Q: The target is an integron protein from Sphingomonadales: MTRSALLAFAALTLALPVRAEAPAARPVLVGGYSELDACPSMGAIIPLRKGGDGYVAVRAAPNRKARELDRLTSGRELLLCQESEDGAWVGVIYPEPFGGVGPGDCGVSQSSNGPPRPYDGVCLSGWVARRYVVVTAG

The starting binder is a nanobody, numbered sequentially along its chain: QLQLVESGGGLVQAGGSLRLSCTASGSVYQMGWFRQGPGKEREFVAVIVVDNGSTYYVDSVKGRFTISRDNAKNTLYLQMNSLKSEDTAVYYCAAFSDGRIFAYQYWGKGTRVTVSS

Predicted starting complex, target first:
Amino acid sequence: MTRSALLAFAALTLALPVRAEAPAARPVLVGGYSELDACPSMGAIIPLRKGGDGYVAVRAAPNRKARELDRLTSGRELLLCQESEDGAWVGVIYPEPFGGVGPGDCGVSQSSNGPPRPYDGVCLSGWVARRYVVVTAG
Amino acid sequence: QLQLVESGGGLVQAGGSLRLSCTASGSVYQMGWFRQGPGKEREFVAVIVVDNGSTYYVDSVKGRFTISRDNAKNTLYLQMNSLKSEDTAVYYCAAFSDGRIFAYQYWGKGTRVTVSS
């Protein structure tokens, strides 16, 4: 009578490639501008140059590696609410294209003297590279 | 204190052309043209970003108007072709120099454009 030896399975842990985590989300802040609307300006996505992807990413943080939230095409109108510390990104707010609301319905067209606070209204928000944005009202 | 001085307005027949100029007294980040027609609110016309030359136009002037800038002269231009009576307005140059505020801080006094017939 021979009992089979228990084979100890040494778990070979294959090192899977570890993808670097995306930068943490950073909400767009609104308000904090004395005597200005909570988002003081309107802008638009510039005409996109040949050889590009045909869109500008909206990102969860002011970083090119941040999670992509949305894609905007030339001429898309935006409320301009915040600049990143390095000035390379704009915190924007915009209505859904088919949501039945316009930019005036985003709740940021009134003056605010309080400190800046995270946007929590009904419109979309995120960060766009500043080089793609022009100011059209403000 | 940045100053903006417009010139080039006048009377022109429909289908004609005018070139507006605006000279800035100091550094600017973005410059643009606005206009106010009789009995109307002031409206956006065109804008240029100084450092990369990107431009944007209101739909009603696309293909007829061209915004440009001479960086050496610190001068903004608006070439207006195929003018229509609805282009009759006071045209304002506007700019901002502070990237921390997305509002036009500086305005010229305006230059009048009248399109007859």

Where do they meet?

A: The site centres on target strand residues V134, V135 and T136, covered by binder Q30, F44, V47, V49, Y56, F96 and Y104. Binder F102 rests against target L80, Q82, E83 and V90, while binder Y29 and G99 hydrogen-bond to target R130. All structures and outcomes here are predictions, not experimental measurements.

Q: What does Y29→K/N52→M do in the first round?

A: Predicted binding stays about level. Binder M52 settles against target R131, which the asparagine only grazes, but positions 29 and 99 lose their hold on target R130. Gain and loss may cancel, and the start remains the working design.

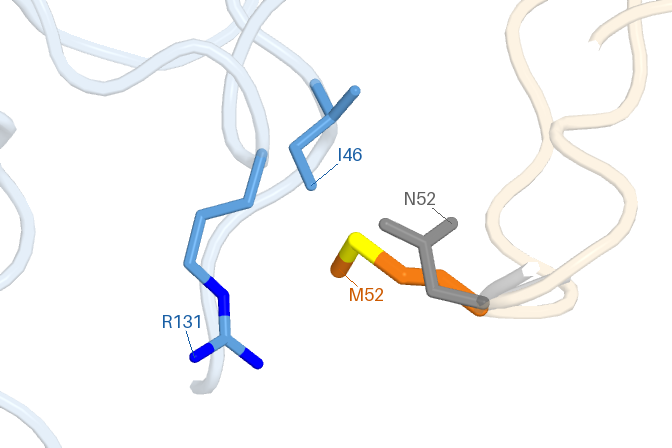
N52→M near target I46 and R131, with the old side chain gray, the new one orange and target residues blue. Each close-up shows one of several predicted models, with close polar atoms joined by dashes; the text counts only contacts that most of the models share.

Q: And V49→D/Y104→M?

A: This is predicted to impair binding, and the binder has no reliable placement. Putting a charge against nonpolar target V134 could be costly, as could removing the tyrosine ring from target V135.

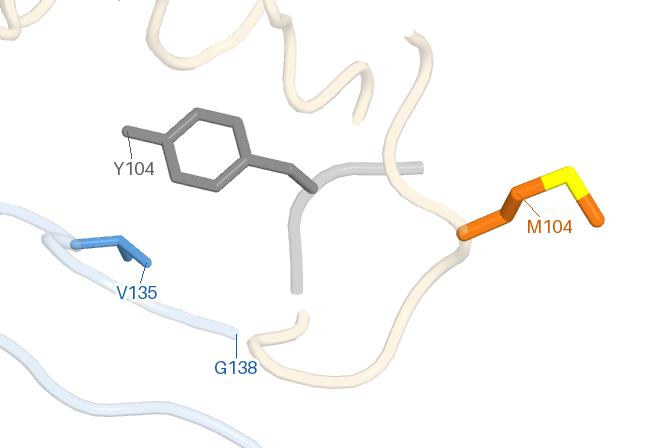
Y104→M, overlaid on the earlier pose, beside target V135 and G138.

Q: What about S54→F/G99→Q?

A: The variant is expected to be a weaker binder. Its position is uncertain, but phenylalanine may crowd target I46, where serine fits, or replacing glycine may disturb its backbone bond to target R130.

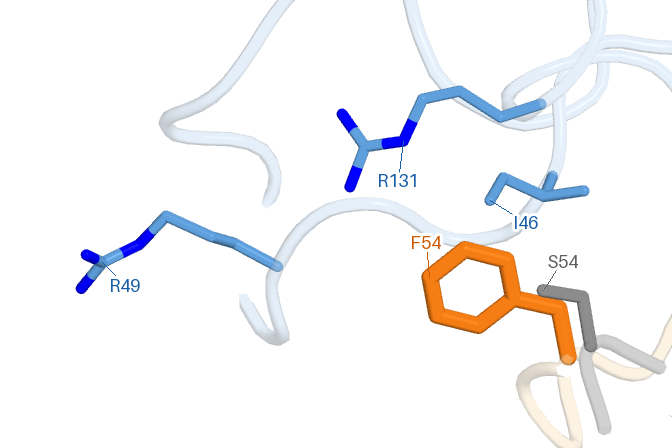
S54→F near target I46, R49 and R131.

Q: How does Y29→N/G99→R fare?

A: Little change in binding is predicted. Binder N29 keeps the hydrogen bond to target R130 without the ring's packing. Binder R99 loses glycine's backbone bond and merely brushes target E83, D86, G87 and R130.

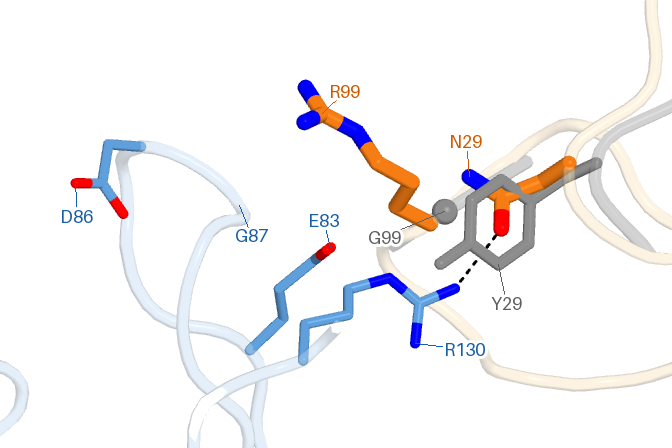
Y29→N/G99→R with target E83, D86, G87 and R130.

Q: What happens with G99→P/I101→E?

A: The pair is predicted to improve binding and enters the working design. Binder P99 keeps the backbone bond to target R130, and E101 adds another where isoleucine has no lasting contact, although binder Y29 lets go of that arginine. Proline restricts backbone motion and may steady the loop, but neither replacement can be credited alone.

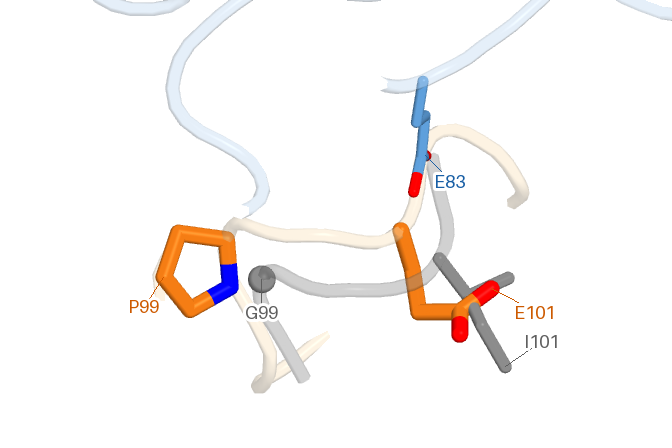
G99→P/I101→E near target E83, with the old binder overlaid on the new pose.

Q: And V47→F/F96→Y?

A: These are predicted to diminish binding sharply, leaving no dependable pose. The original side chains sit on target V134 and V135, respectively, and there may be too little room for an added ring or hydroxyl.

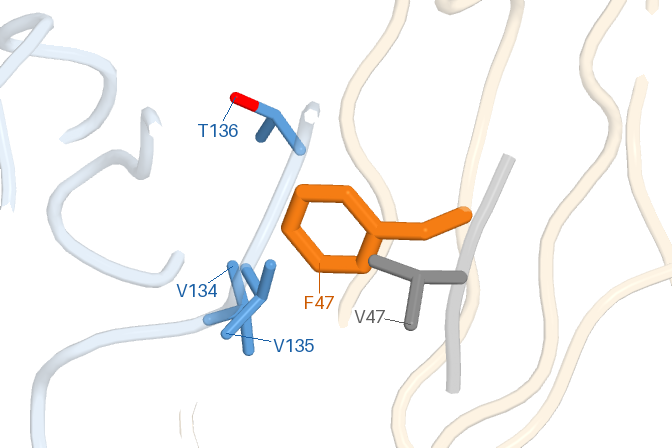
V47→F beside target V134, V135 and T136.

Q: What comes of V49→L/F96→I?

A: This is predicted to boost binding greatly, and both replacements carry forward. Binder L49 packs against target V134, which the shorter valine by now scarcely reaches, while I96 maintains contact with target V135. Binder Y29 regains target R130, and F102 picks up target C81. Together the replacements probably fit the strand more closely.

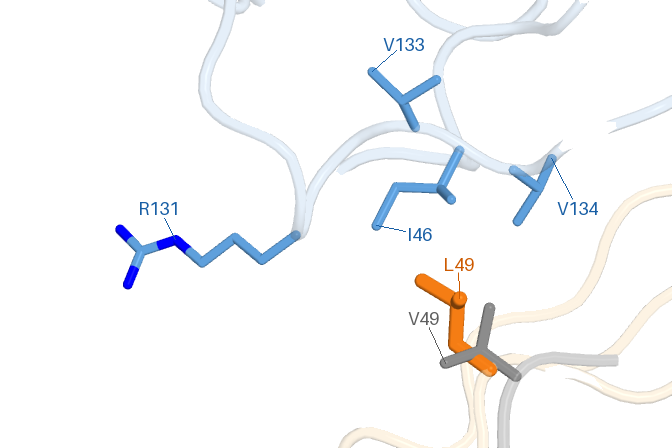
V49→L among target I46, R131, V133 and V134.

Q: How about R100→Y/F102→L?

A: Binding is expected to be similar, so neither is adopted. Binder Y100 lies along target E85, D86 and G87 but lacks arginine's bond to the E85 backbone. Binder L102 touches fewer residues than phenylalanine yet keeps its backbone bond to target S41, suggesting the ring is dispensable.

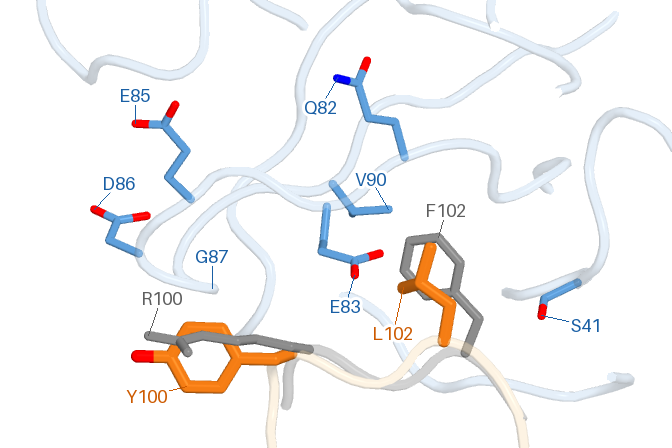
R100→Y/F102→L with target S41, Q82, E83, E85, D86, G87 and V90.

Q: And S54→R/Y104→P?

A: A much weaker binder is expected. Binder R54 still touches target I46 but brings positive charge near target R49. Proline, which has no backbone NH, loses tyrosine's hydrogen bond to target V135 and most of its packing. Both effects may contribute.

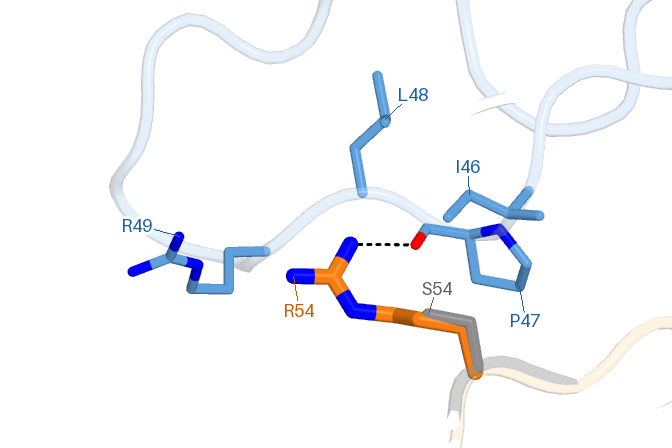
S54→R beside target I46, P47, L48 and R49.

Q: What does L49→W/F102→L do?

A: It is predicted to impair binding severely, with no convincing placement. Since leucine at 102 is tolerated in an earlier round, the likelier cause is tryptophan's bulk against target V134.

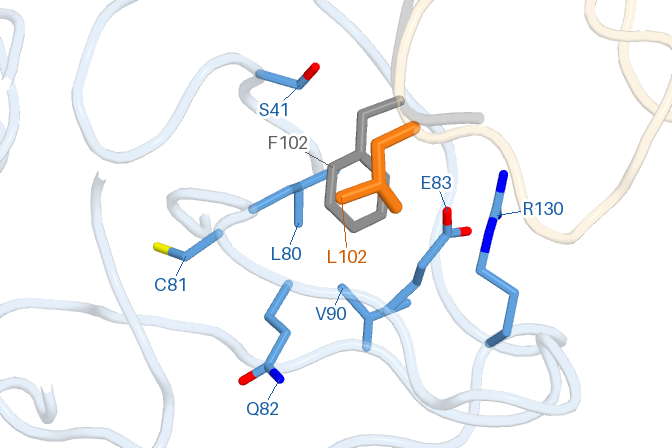
F102→L among target S41, L80, C81, Q82, E83, V90 and R130.

Q: What about L49→I/E101→V?

A: This pair is predicted to diminish binding. Position 49 still meets target V134, and 101 still bonds to target R130. Binder F34 and W107 lose contacts they have at the target's end, A137 and G138, but the contacts do not clearly explain the decline.

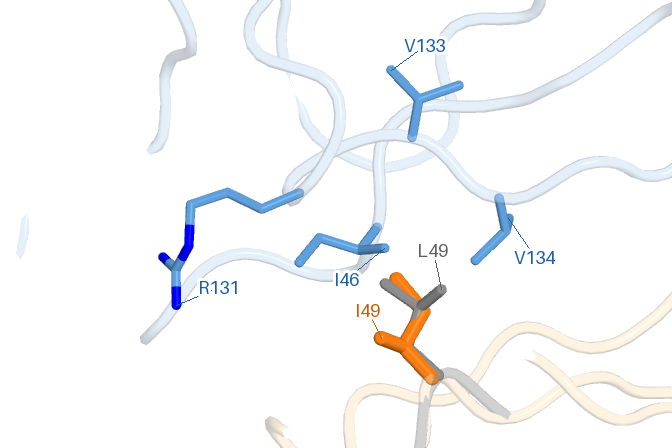
L49→I near target I46, R131, V133 and V134.

Q: And Q30→M/F102→M?

A: Predicted binding hardly moves. Binder M30 covers target V134 and V135 without glutamine's hydrogen bond. Binder M102 retains the bond to target S41 and packs against target P40, L80, C81 and Q82, so a flexible nonpolar chain seems an adequate substitute for the ring.

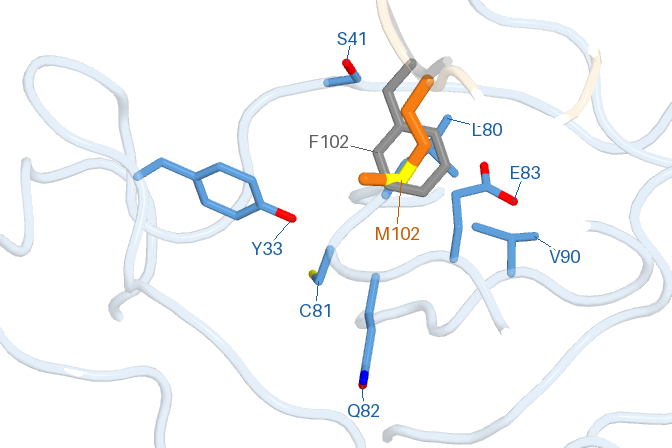
F102→M among target Y33, S41, L80, C81, Q82, E83 and V90.

Q: How does S54→K/Y104→L compare?

A: It is expected to bind about as well as the working design. Binder L104 preserves packing with target V135 and A137, trading the bond to V135 for a backbone bond with target G138. Binder K54 puts positive charge near target R49, as arginine does, which hints that proline is the larger problem in S54→R/Y104→P.

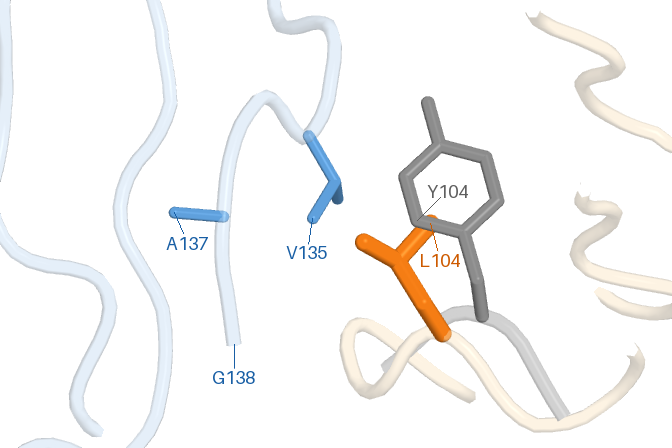
Y104→L beside target V135, A137 and G138.

Q: What follows from R100→S/E101→Q?

A: No clear shift in binding is predicted. Binder S100 gives up the bond to target E85 and only skims the surface, while Q101 keeps the backbone bond to target R130. Neither original charge appears essential when both go together.

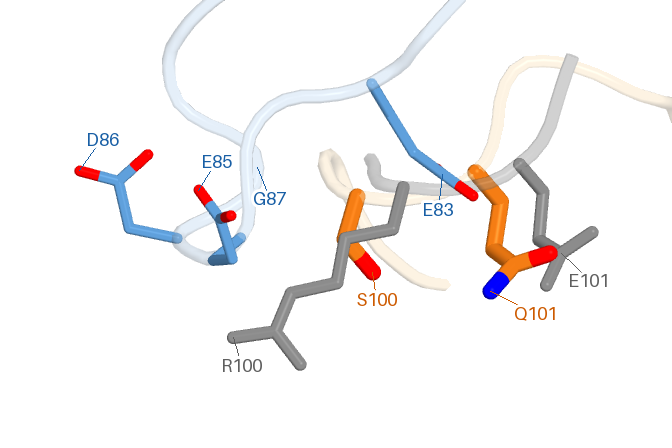
R100→S/E101→Q near target E83, E85, D86 and G87.

Q: And Q30→L/F102→K?

A: The result is expected to be a far weaker binder, and its pose is unresolved. Leucine's side chain cannot hydrogen-bond to target V135, but the tolerated methionine lacks that bond too. Suspicion falls more on burying lysine's charge near target L80 and V90.

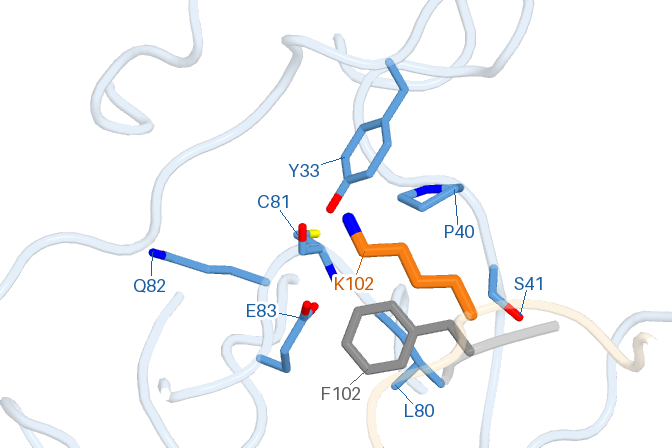
F102→K, overlaid on the earlier pose, with target Y33, P40, S41, L80, C81, Q82 and E83.

Q: What happens with L49→Q/F102→S?

A: Binding is predicted to stay roughly the same. Binder Q49 exchanges packing against target V134 for a bond to the target R131 backbone. Binder S102 sheds most of the ring's contacts but keeps target S41 and L80 and bonds to target E83. New hydrogen bonds may offset the lost packing.

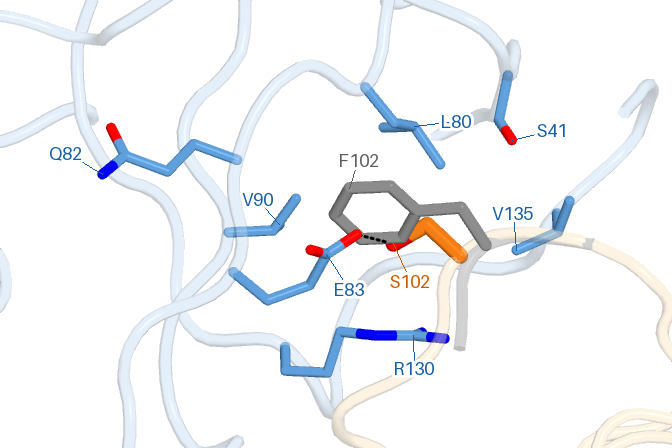
F102→S with target S41, L80, Q82, E83, V90, R130 and V135.

Q: How about R100→D/F102→K?

A: This is predicted to diminish binding greatly, and no trustworthy pose emerges. Aspartate in place of arginine may be repelled by target E85 and D86. Lysine at 102 is again suspect, though it never appears alone.

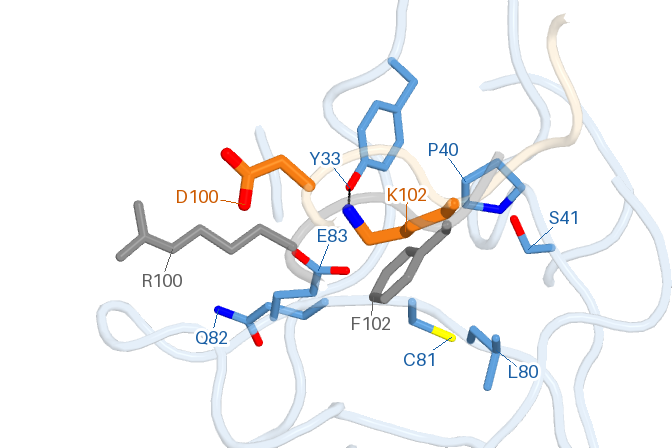
R100→D/F102→K with target Y33, P40, S41, L80, C81, Q82 and E83.

Q: And F102→L/A103→T?

A: The pair is predicted to improve binding and joins the working design. Binder T103 packs against target P40 and G138, whereas alanine by now has no stable contact. Binder L102 also reaches target P40 and keeps its bond to target S41. As leucine brings no gain in its other pairings, threonine or the combination probably matters.

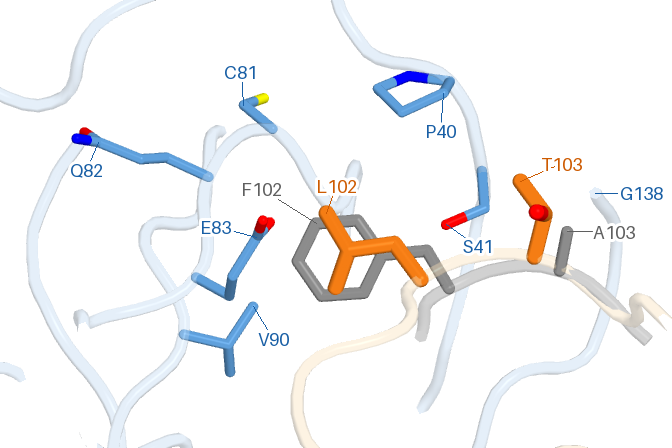
F102→L/A103→T among target P40, S41, C81, Q82, E83, V90 and G138.

Q: Which design ranks highest overall?

A: The one carrying V49→L/F96→I/G99→P/I101→E/F102→L/A103→T, expected to be a much stronger binder than the start: QLQLVESGGGLVQAGGSLRLSCTASGSVYQMGWFRQGPGKEREFVAVILVDNGSTYYVDSVKGRFTISRDNAKNTLYLQMNSLKSEDTAVYYCAAISDPRELTYQYWGKGTRVTVSS

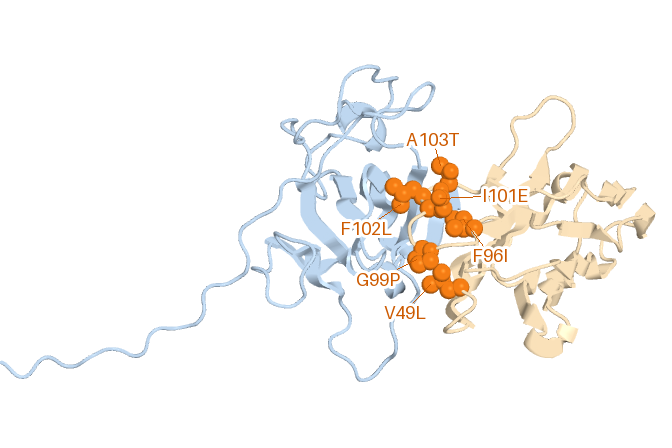
The final complex, with the target pale blue, the binder pale orange and side chains differing from the start as orange spheres.

Q: What does this target want from a binder?

A: The predictions favor close, mostly nonpolar coverage of target V134, V135 and T136 by binder Q30, F34, F44, V47, L49, Y56, I96 and Y104, with Q30 and Y104 also bonding to the target backbone. Leucine at 49 paired with isoleucine at 96 gives the largest predicted gain.

They also favor a binder loop whose backbone bonds to target R130 from P99 and E101, to target S41 from 102, and to target G138 from 104. Position 102 accepts several uncharged side chains, with leucine beside T103 ranking best, and position 100 tolerates arginine, tyrosine or serine.

The predictions disfavor variants with lysine at 102, proline at 104, aspartate at 49 or 100, tryptophan at 49, or added bulk at 47 and 96 together, along with S54→F/G99→Q and L49→I/E101→V. Because every round pairs two replacements, each single-position preference remains an inference.